# Designing a minibinder against an Actinomycetospora DUF222 protein

The starting design is an 84-residue minibinder that lays three helices against a DUF222 domain-containing protein from Actinomycetospora. The target sequence may represent just one domain of that protein.

Target sequence: MGGLEAVDPAGLVGVEVIDYVRECHRARNRDTARFLTGLHEAGRTEAGRRQRRSVLDEFSGDEAAAALGWSRAMAARWLDLADDLLGRLPQVHAAMRGGDLDESKARVFSDWTRDLADDHAHQVC

Starting binder: GPIAAIFKSMLLSLISEDGDNSEAKARFKAAFKQLKEALAEDDDDDDDDVAAELSAIISQIVKFLVEHGDDEEAIAKYIESLNQ

All structures and outcomes here come from computation, with effects judged by interface scores and not by experiment. Residues numbered 89 and above belong to the target, and lower numbers to the binder.

On the binder's first helix, Leu14 touches target Phe109 and Trp112. On the second, Ala24, Lys25, Phe28 and Lys29 surround Trp112, Phe28 and Phe32 meet Thr113, and Lys25 and Lys36 form salt bridges with Asp111 and Asp115, respectively. The third helix sets Ile61, Val62 and Leu65 against Phe109, while Ser55 hydrogen-bonds to Gln91. This design is the first running best, against which mutants are compared until one replaces it.

## Lys36Asn, Ile58Phe, Leu65Tyr

With asparagine in place of Lys36, phenylalanine in place of Ile58 and tyrosine in place of Leu65, the mutant is inferior by the score. Neutral Asn36 gives up the Asp115 salt bridge, Phe58 moves from Gln91 to Leu89 and Phe109, and Tyr65 adds Lys105 to its Phe109 contact. The larger rings may force the accompanying shift in pose, which separates Phe32 from Thr113.

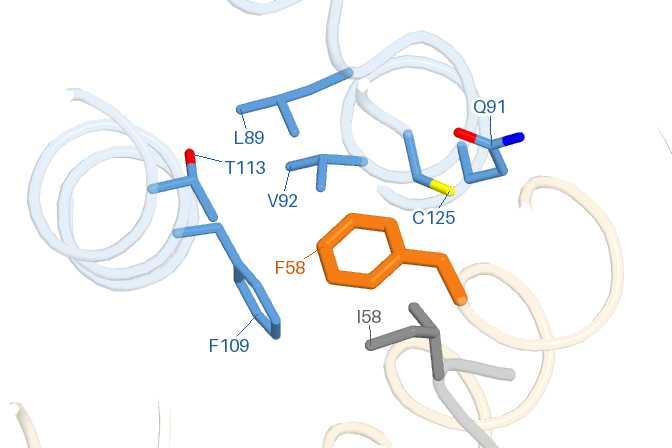
Phenylalanine in place of Ile58 near target Leu89, Gln91 and Phe109, with the old side chain gray, the new one orange and target residues blue. Each close-up shows one of several predicted models, with close polar atoms joined by dashes; some don't hold up in repeat predictions, and the text doesn't count them.

## Ser22Asp, Phe32Tyr

Aspartate in place of Ser22 and tyrosine in place of Phe32 leave predicted binding essentially unchanged. Position 22 makes no lasting contact either way. Tyrosine keeps an aromatic ring against target Thr113, so the running best stands.

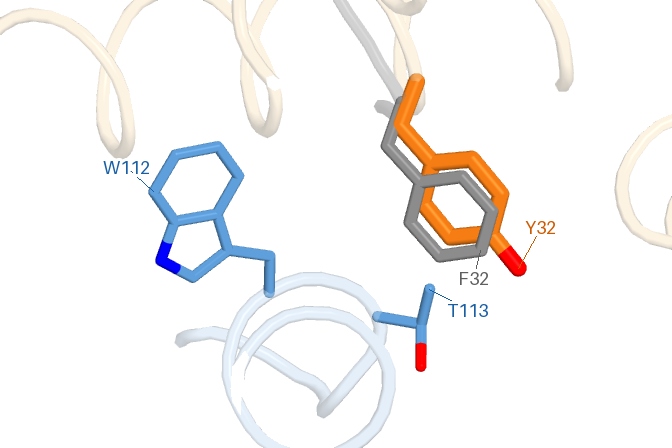
Tyrosine in place of Phe32, beside target Trp112 and Thr113.

## Ile15Tyr, Val62Ile

Tyrosine in place of Ile15, with isoleucine in place of Val62, scores about level and is not kept. Position 15 stays off the target, while the longer Ile62 reaches Gln91 and Val92 as well as Phe109. The pose shifts, bringing binder Met10 and Ser13 onto Trp112 as Leu14 and Ala24 leave it. Gains and losses seem to cancel.

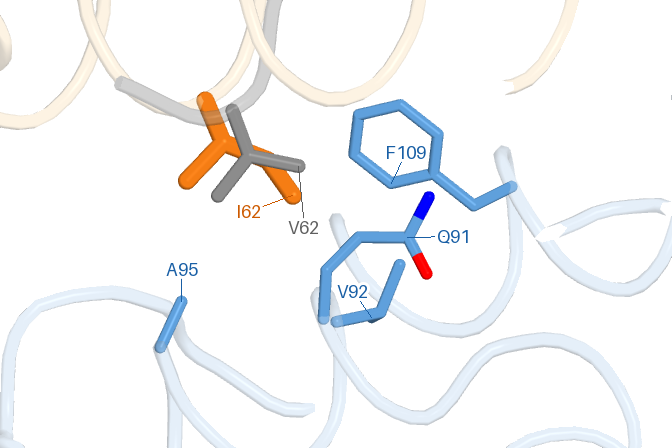
Isoleucine in place of Val62, with target Gln91, Val92 and Phe109.

## Phe32Pro, Ile58Met

Proline in place of Phe32 and methionine in place of Ile58 are predicted to diminish binding sharply. The original residues rest on target Thr113 and Gln91, but the mutant cannot be placed reliably. Proline lacks a backbone hydrogen-bond donor and probably disrupts the second helix, although methionine may contribute.

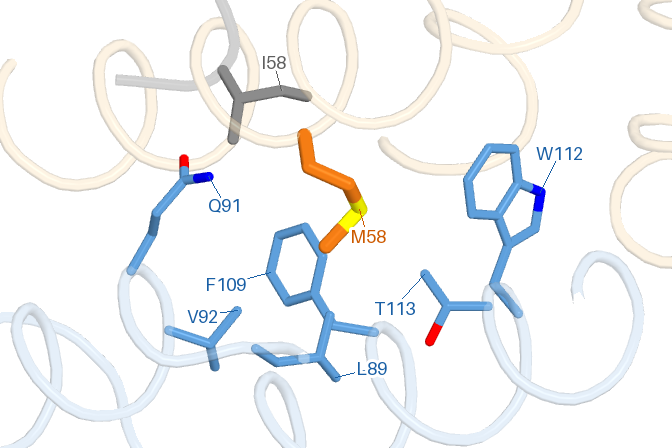
Methionine in place of Ile58, among target Leu89, Gln91, Val92 and Phe109.

## Leu14Glu, Lys36Arg

The mutant with glutamate in place of Leu14 and arginine in place of Lys36 is inferior by the score. In a shifted pose, Glu14 leaves the target's Phe109 and Trp112 for Lys105, and Arg36 trades the Asp115 salt bridge for a hydrogen bond to Gln123. A carboxylate is presumably a poor substitute for leucine against aromatic rings.

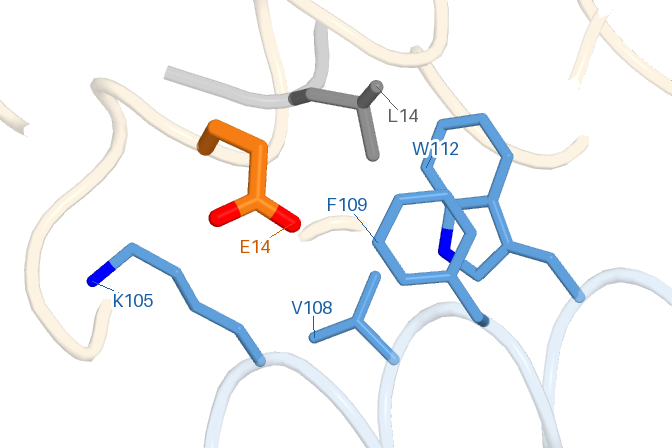
Glutamate in place of Leu14, near target Lys105, Phe109 and Trp112.

## Ala24Pro, Ile61Asn

Putting proline in place of Ala24 and asparagine in place of Ile61 greatly diminishes predicted binding. No dependable pose remains. Ala24 touches target Trp112 and Ile61 covers Phe109, so either a distorted helix or a polar amide on a nonpolar surface could be responsible.

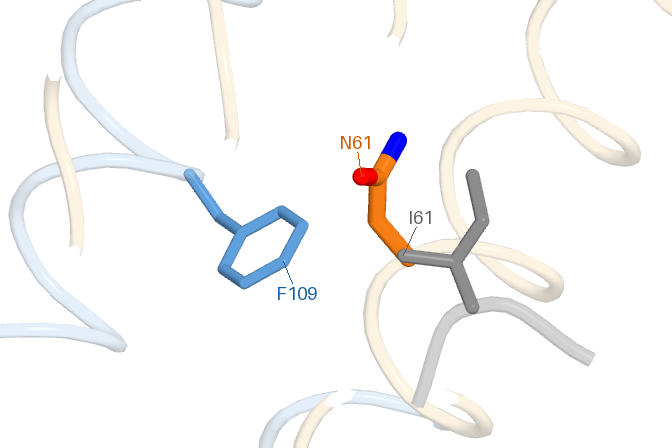
Asparagine in place of Ile61, beside target Phe109.

## Lys29His, Val62Met

Histidine in place of Lys29 and methionine in place of Val62 give a far inferior score. The mutant's placement is uncertain. Histidine may be too short to reproduce lysine's hydrogen bonds to the backbone of target Asp111 and Arg114, and flexible methionine may fit Phe109 less snugly than valine.

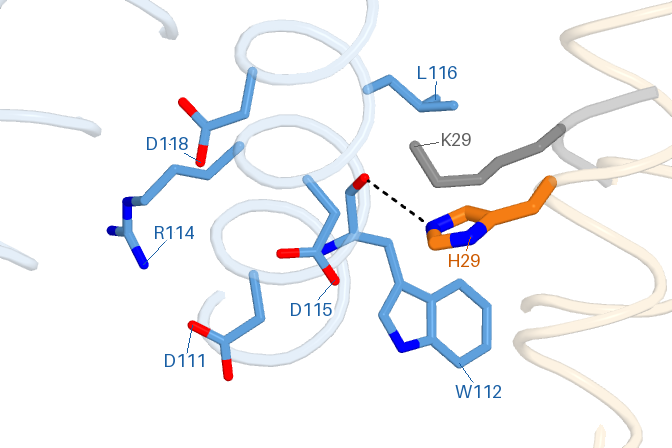
Histidine in place of Lys29, near target Asp111, Trp112 and Arg114.

## Ser9Asn, Asn21Val, Ala24Gln

With asparagine in place of Ser9, valine in place of Asn21 and glutamine in place of Ala24, the mutant is superior by the score and becomes the running best. All three new residues only graze target Trp112, with Val21 doing so from a loop. The pose shifts: binder Met10 gains Phe109 and Trp112, and Ser13 gains Trp112, while Leu14 and Lys29 leave that ring.

The Ile15Tyr, Val62Ile mutant makes the same new contacts without benefit, so they do not fully explain the result. In the new running best, Phe28 and Phe32 lie on Leu116, Lys25 pairs with Asp115, and Lys29 pairs with Asp119.

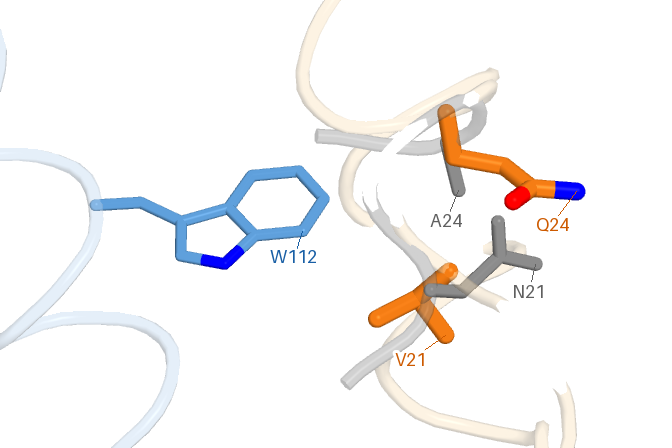
Glutamine in place of Ala24 and valine in place of Asn21, around target Trp112.

## Phe32His, Val50Glu, Leu54Lys

Histidine in place of Phe32, glutamate in place of Val50 and lysine in place of Leu54 are expected to diminish binding severely. The model finds no convincing pose. Val50 has no stable target contact, but Phe32 and Leu54 both cover Leu116, which probably favors nonpolar partners.

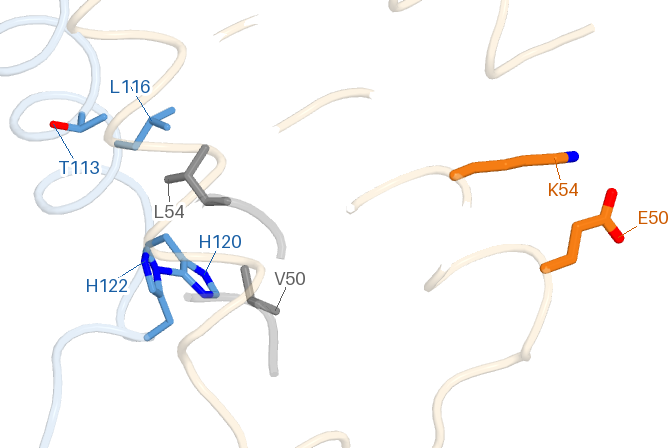
Lysine in place of Leu54 and glutamate in place of Val50, laid onto the earlier pose near target Leu116 and His120.

## Val21Thr, Phe28Leu, Val50Thr

Threonine in place of Val21, leucine in place of Phe28 and threonine in place of Val50 make a far inferior mutant by the score. Position 21 loses its light touch on target Trp112, and position 50 still contacts nothing steadily. Leu28 keeps Trp112 but misses Leu116, suggesting that leucine is too small to span both.

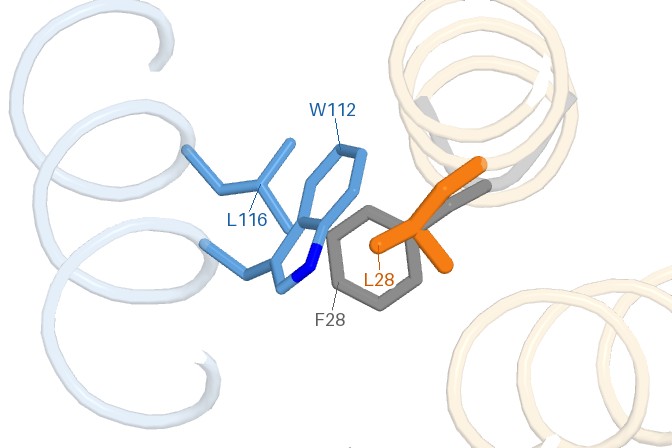
Leucine in place of Phe28, with target Trp112 and Leu116.

## Lys36Gln, Val66Lys

With glutamine in place of Lys36 and lysine in place of Val66, predicted binding falls steeply. No trustworthy pose emerges. In the running best, Lys36 hydrogen-bonds to target His120 and Val66 rests against Asp100. Glutamine may lack the reach, and a nearby acid evidently does not guarantee that lysine will help.

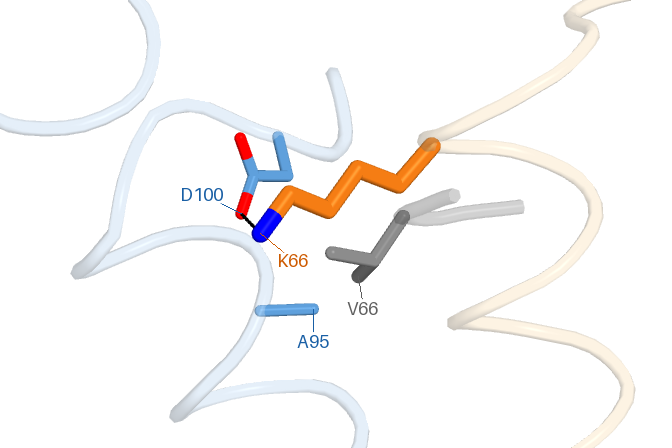
Lysine in place of Val66, near target Ala95 and Asp100.

## Pro2Leu, Val50Ala, Ala51Glu

Leucine in place of Pro2, alanine in place of Val50 and glutamate in place of Ala51 prove far inferior by the score. None steadily touches the target before or after, and only Lys25's packing against Asp115 is lost. The contacts do not explain so large a drop.

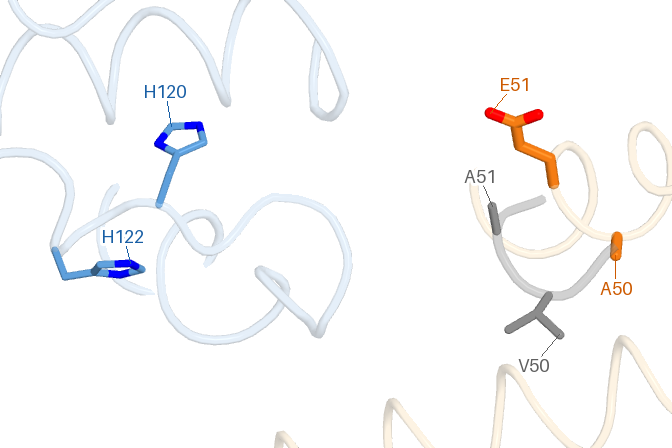
Glutamate in place of Ala51 and alanine in place of Val50, with target His120 and His122.

## Lys36His, Ile58Leu, Val62Trp

Histidine in place of Lys36, leucine in place of Ile58 and tryptophan in place of Val62 are predicted to diminish binding greatly. The pose becomes unreliable. Ile58 and Val62 normally fit against target Gln91 and Phe109, where a bulky indole plausibly has no room. Lysine's bond to His120 is also at stake.

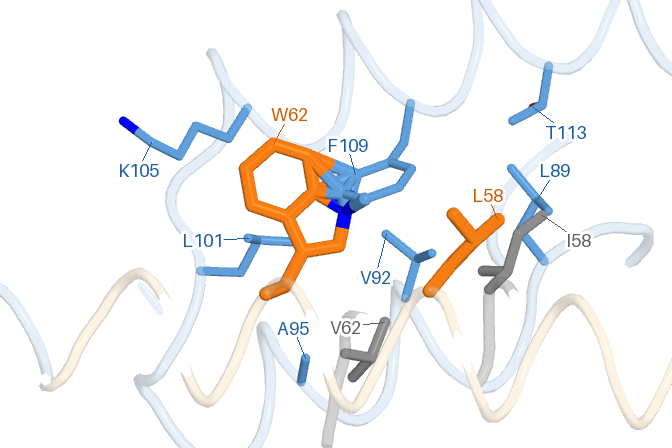
Tryptophan in place of Val62 and leucine in place of Ile58, among target Leu89, Val92, Leu101 and Phe109.

## Phe28Trp, Lys29Leu

Tryptophan in place of Phe28, together with leucine in place of Lys29, is inferior by the score. The binder adopts a different pose, in which Trp28 keeps target Leu116 but loses Trp112. Uncharged Leu29 forfeits the Asp119 salt bridge, so either ring size or lost charge could matter.

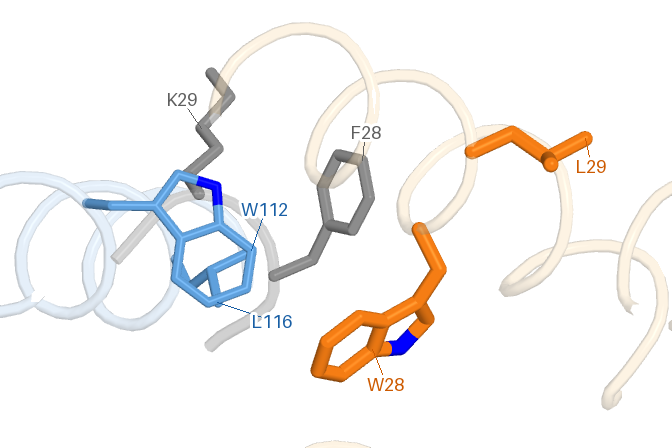
Tryptophan in place of Phe28 and leucine in place of Lys29, with the old binder laid onto the new pose near target Trp112 and Leu116.

## Lys29Arg, Val62Leu

Arginine in place of Lys29 and leucine in place of Val62 make little difference to the score and are not carried forward. Arg29 loses the Asp119 salt bridge and only brushes Asp115. Leu62 adds target Leu101 to valine's contacts, perhaps offsetting this and other losses, including binder Ser59's hydrogen bond to Gln91.

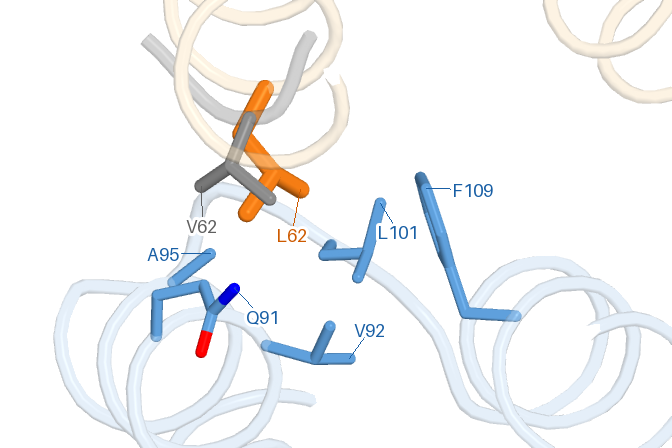
Leucine in place of Val62, with target Gln91, Val92, Leu101 and Phe109.

## Met10Leu, Phe28Ile, Val66Asn

The mutant carrying leucine in place of Met10, isoleucine in place of Phe28 and asparagine in place of Val66 is far inferior by the score. It has no well-supported pose. Met10 and Phe28 both touch target Trp112, and shorter, branched replacements may cover it poorly. Asparagine also alters the residue facing Asp100.

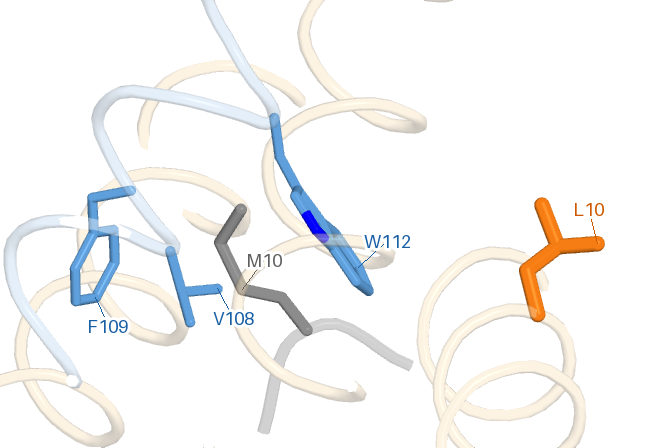
Leucine in place of Met10, laid onto the earlier pose beside target Val108, Phe109 and Trp112.

## Met10Leu, Lys25Gln, Ile58Glu

Leucine in place of Met10, glutamine in place of Lys25 and glutamate in place of Ile58 cut predicted binding drastically. Placement is again uncertain. Glutamine cannot form lysine's salt bridge with target Asp115, and glutamate puts charge where isoleucine meets Leu89 and Phe109. With these companions, leucine's own effect remains unknown.

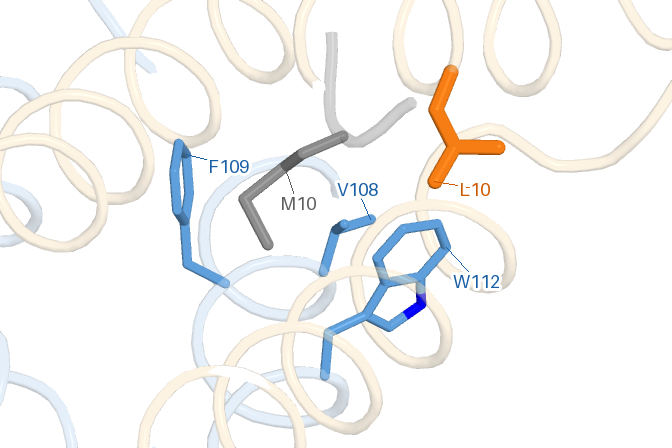
Leucine in place of Met10, with this mutant laid onto the earlier pose near target Phe109 and Trp112.

## Ser13Ala, Phe32Tyr

Alanine in place of Ser13 and tyrosine in place of Phe32 are predicted to boost binding, making this the running best. Both keep their target partners, Trp112 and Leu116 respectively, while binder Leu65 leaves Phe109. Alanine favors helices and may suit the indole face better than serine. Tyrosine's earlier, neutral showing came in another pose, so neither mutation can take sole credit.

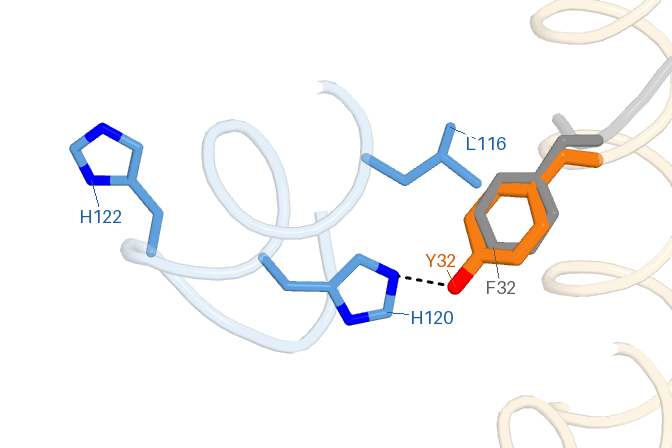
Tyrosine in place of Phe32, near target Leu116, His120 and His122.

## What this target wants from a binder

The last mutant is the best overall, far superior to the start by the score, with a confidently predicted interface. It carries Asn9, Ala13, Val21, Gln24 and Tyr32.

Final binder: GPIAAIFKNMLLALISEDGDVSEQKARFKAAYKQLKEALAEDDDDDDDDVAAELSAIISQIVKFLVEHGDDEEAIAKYIESLNQ

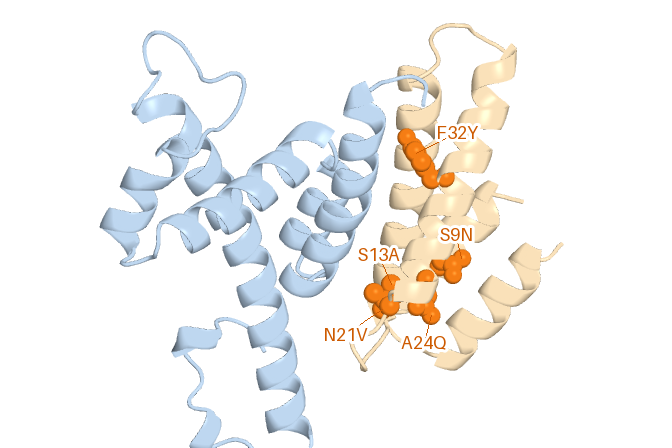
The final complex, with the target pale blue, the binder pale orange and side chains that differ from the start as orange spheres.

The predictions favor nonpolar cover for the target's Phe109, Trp112 and Leu116. Binder Met10 spans the two aromatic rings, with Ala13 and Val21 against Trp112. Leu14, Ile58, Ile61 and Val62 surround Phe109, and position 62 also appears to accept isoleucine or leucine. Phenylalanine at 28 bridges Trp112 and Leu116, while position 32 suits tyrosine or phenylalanine.

Around this patch, the favored design keeps Lys25 paired with Asp115, Ser55 hydrogen-bonded to Gln91, Lys36 against His120 and Val66 against Asp100.

The predictions argue against helical prolines, charged or amide side chains at 14, 54, 58 and 61, tryptophan at 62, and resizing Phe28. Every mutant that replaces Val50 or Lys36 also scores lower. Because mutations always come in groups, these warnings are inferences about the individual positions.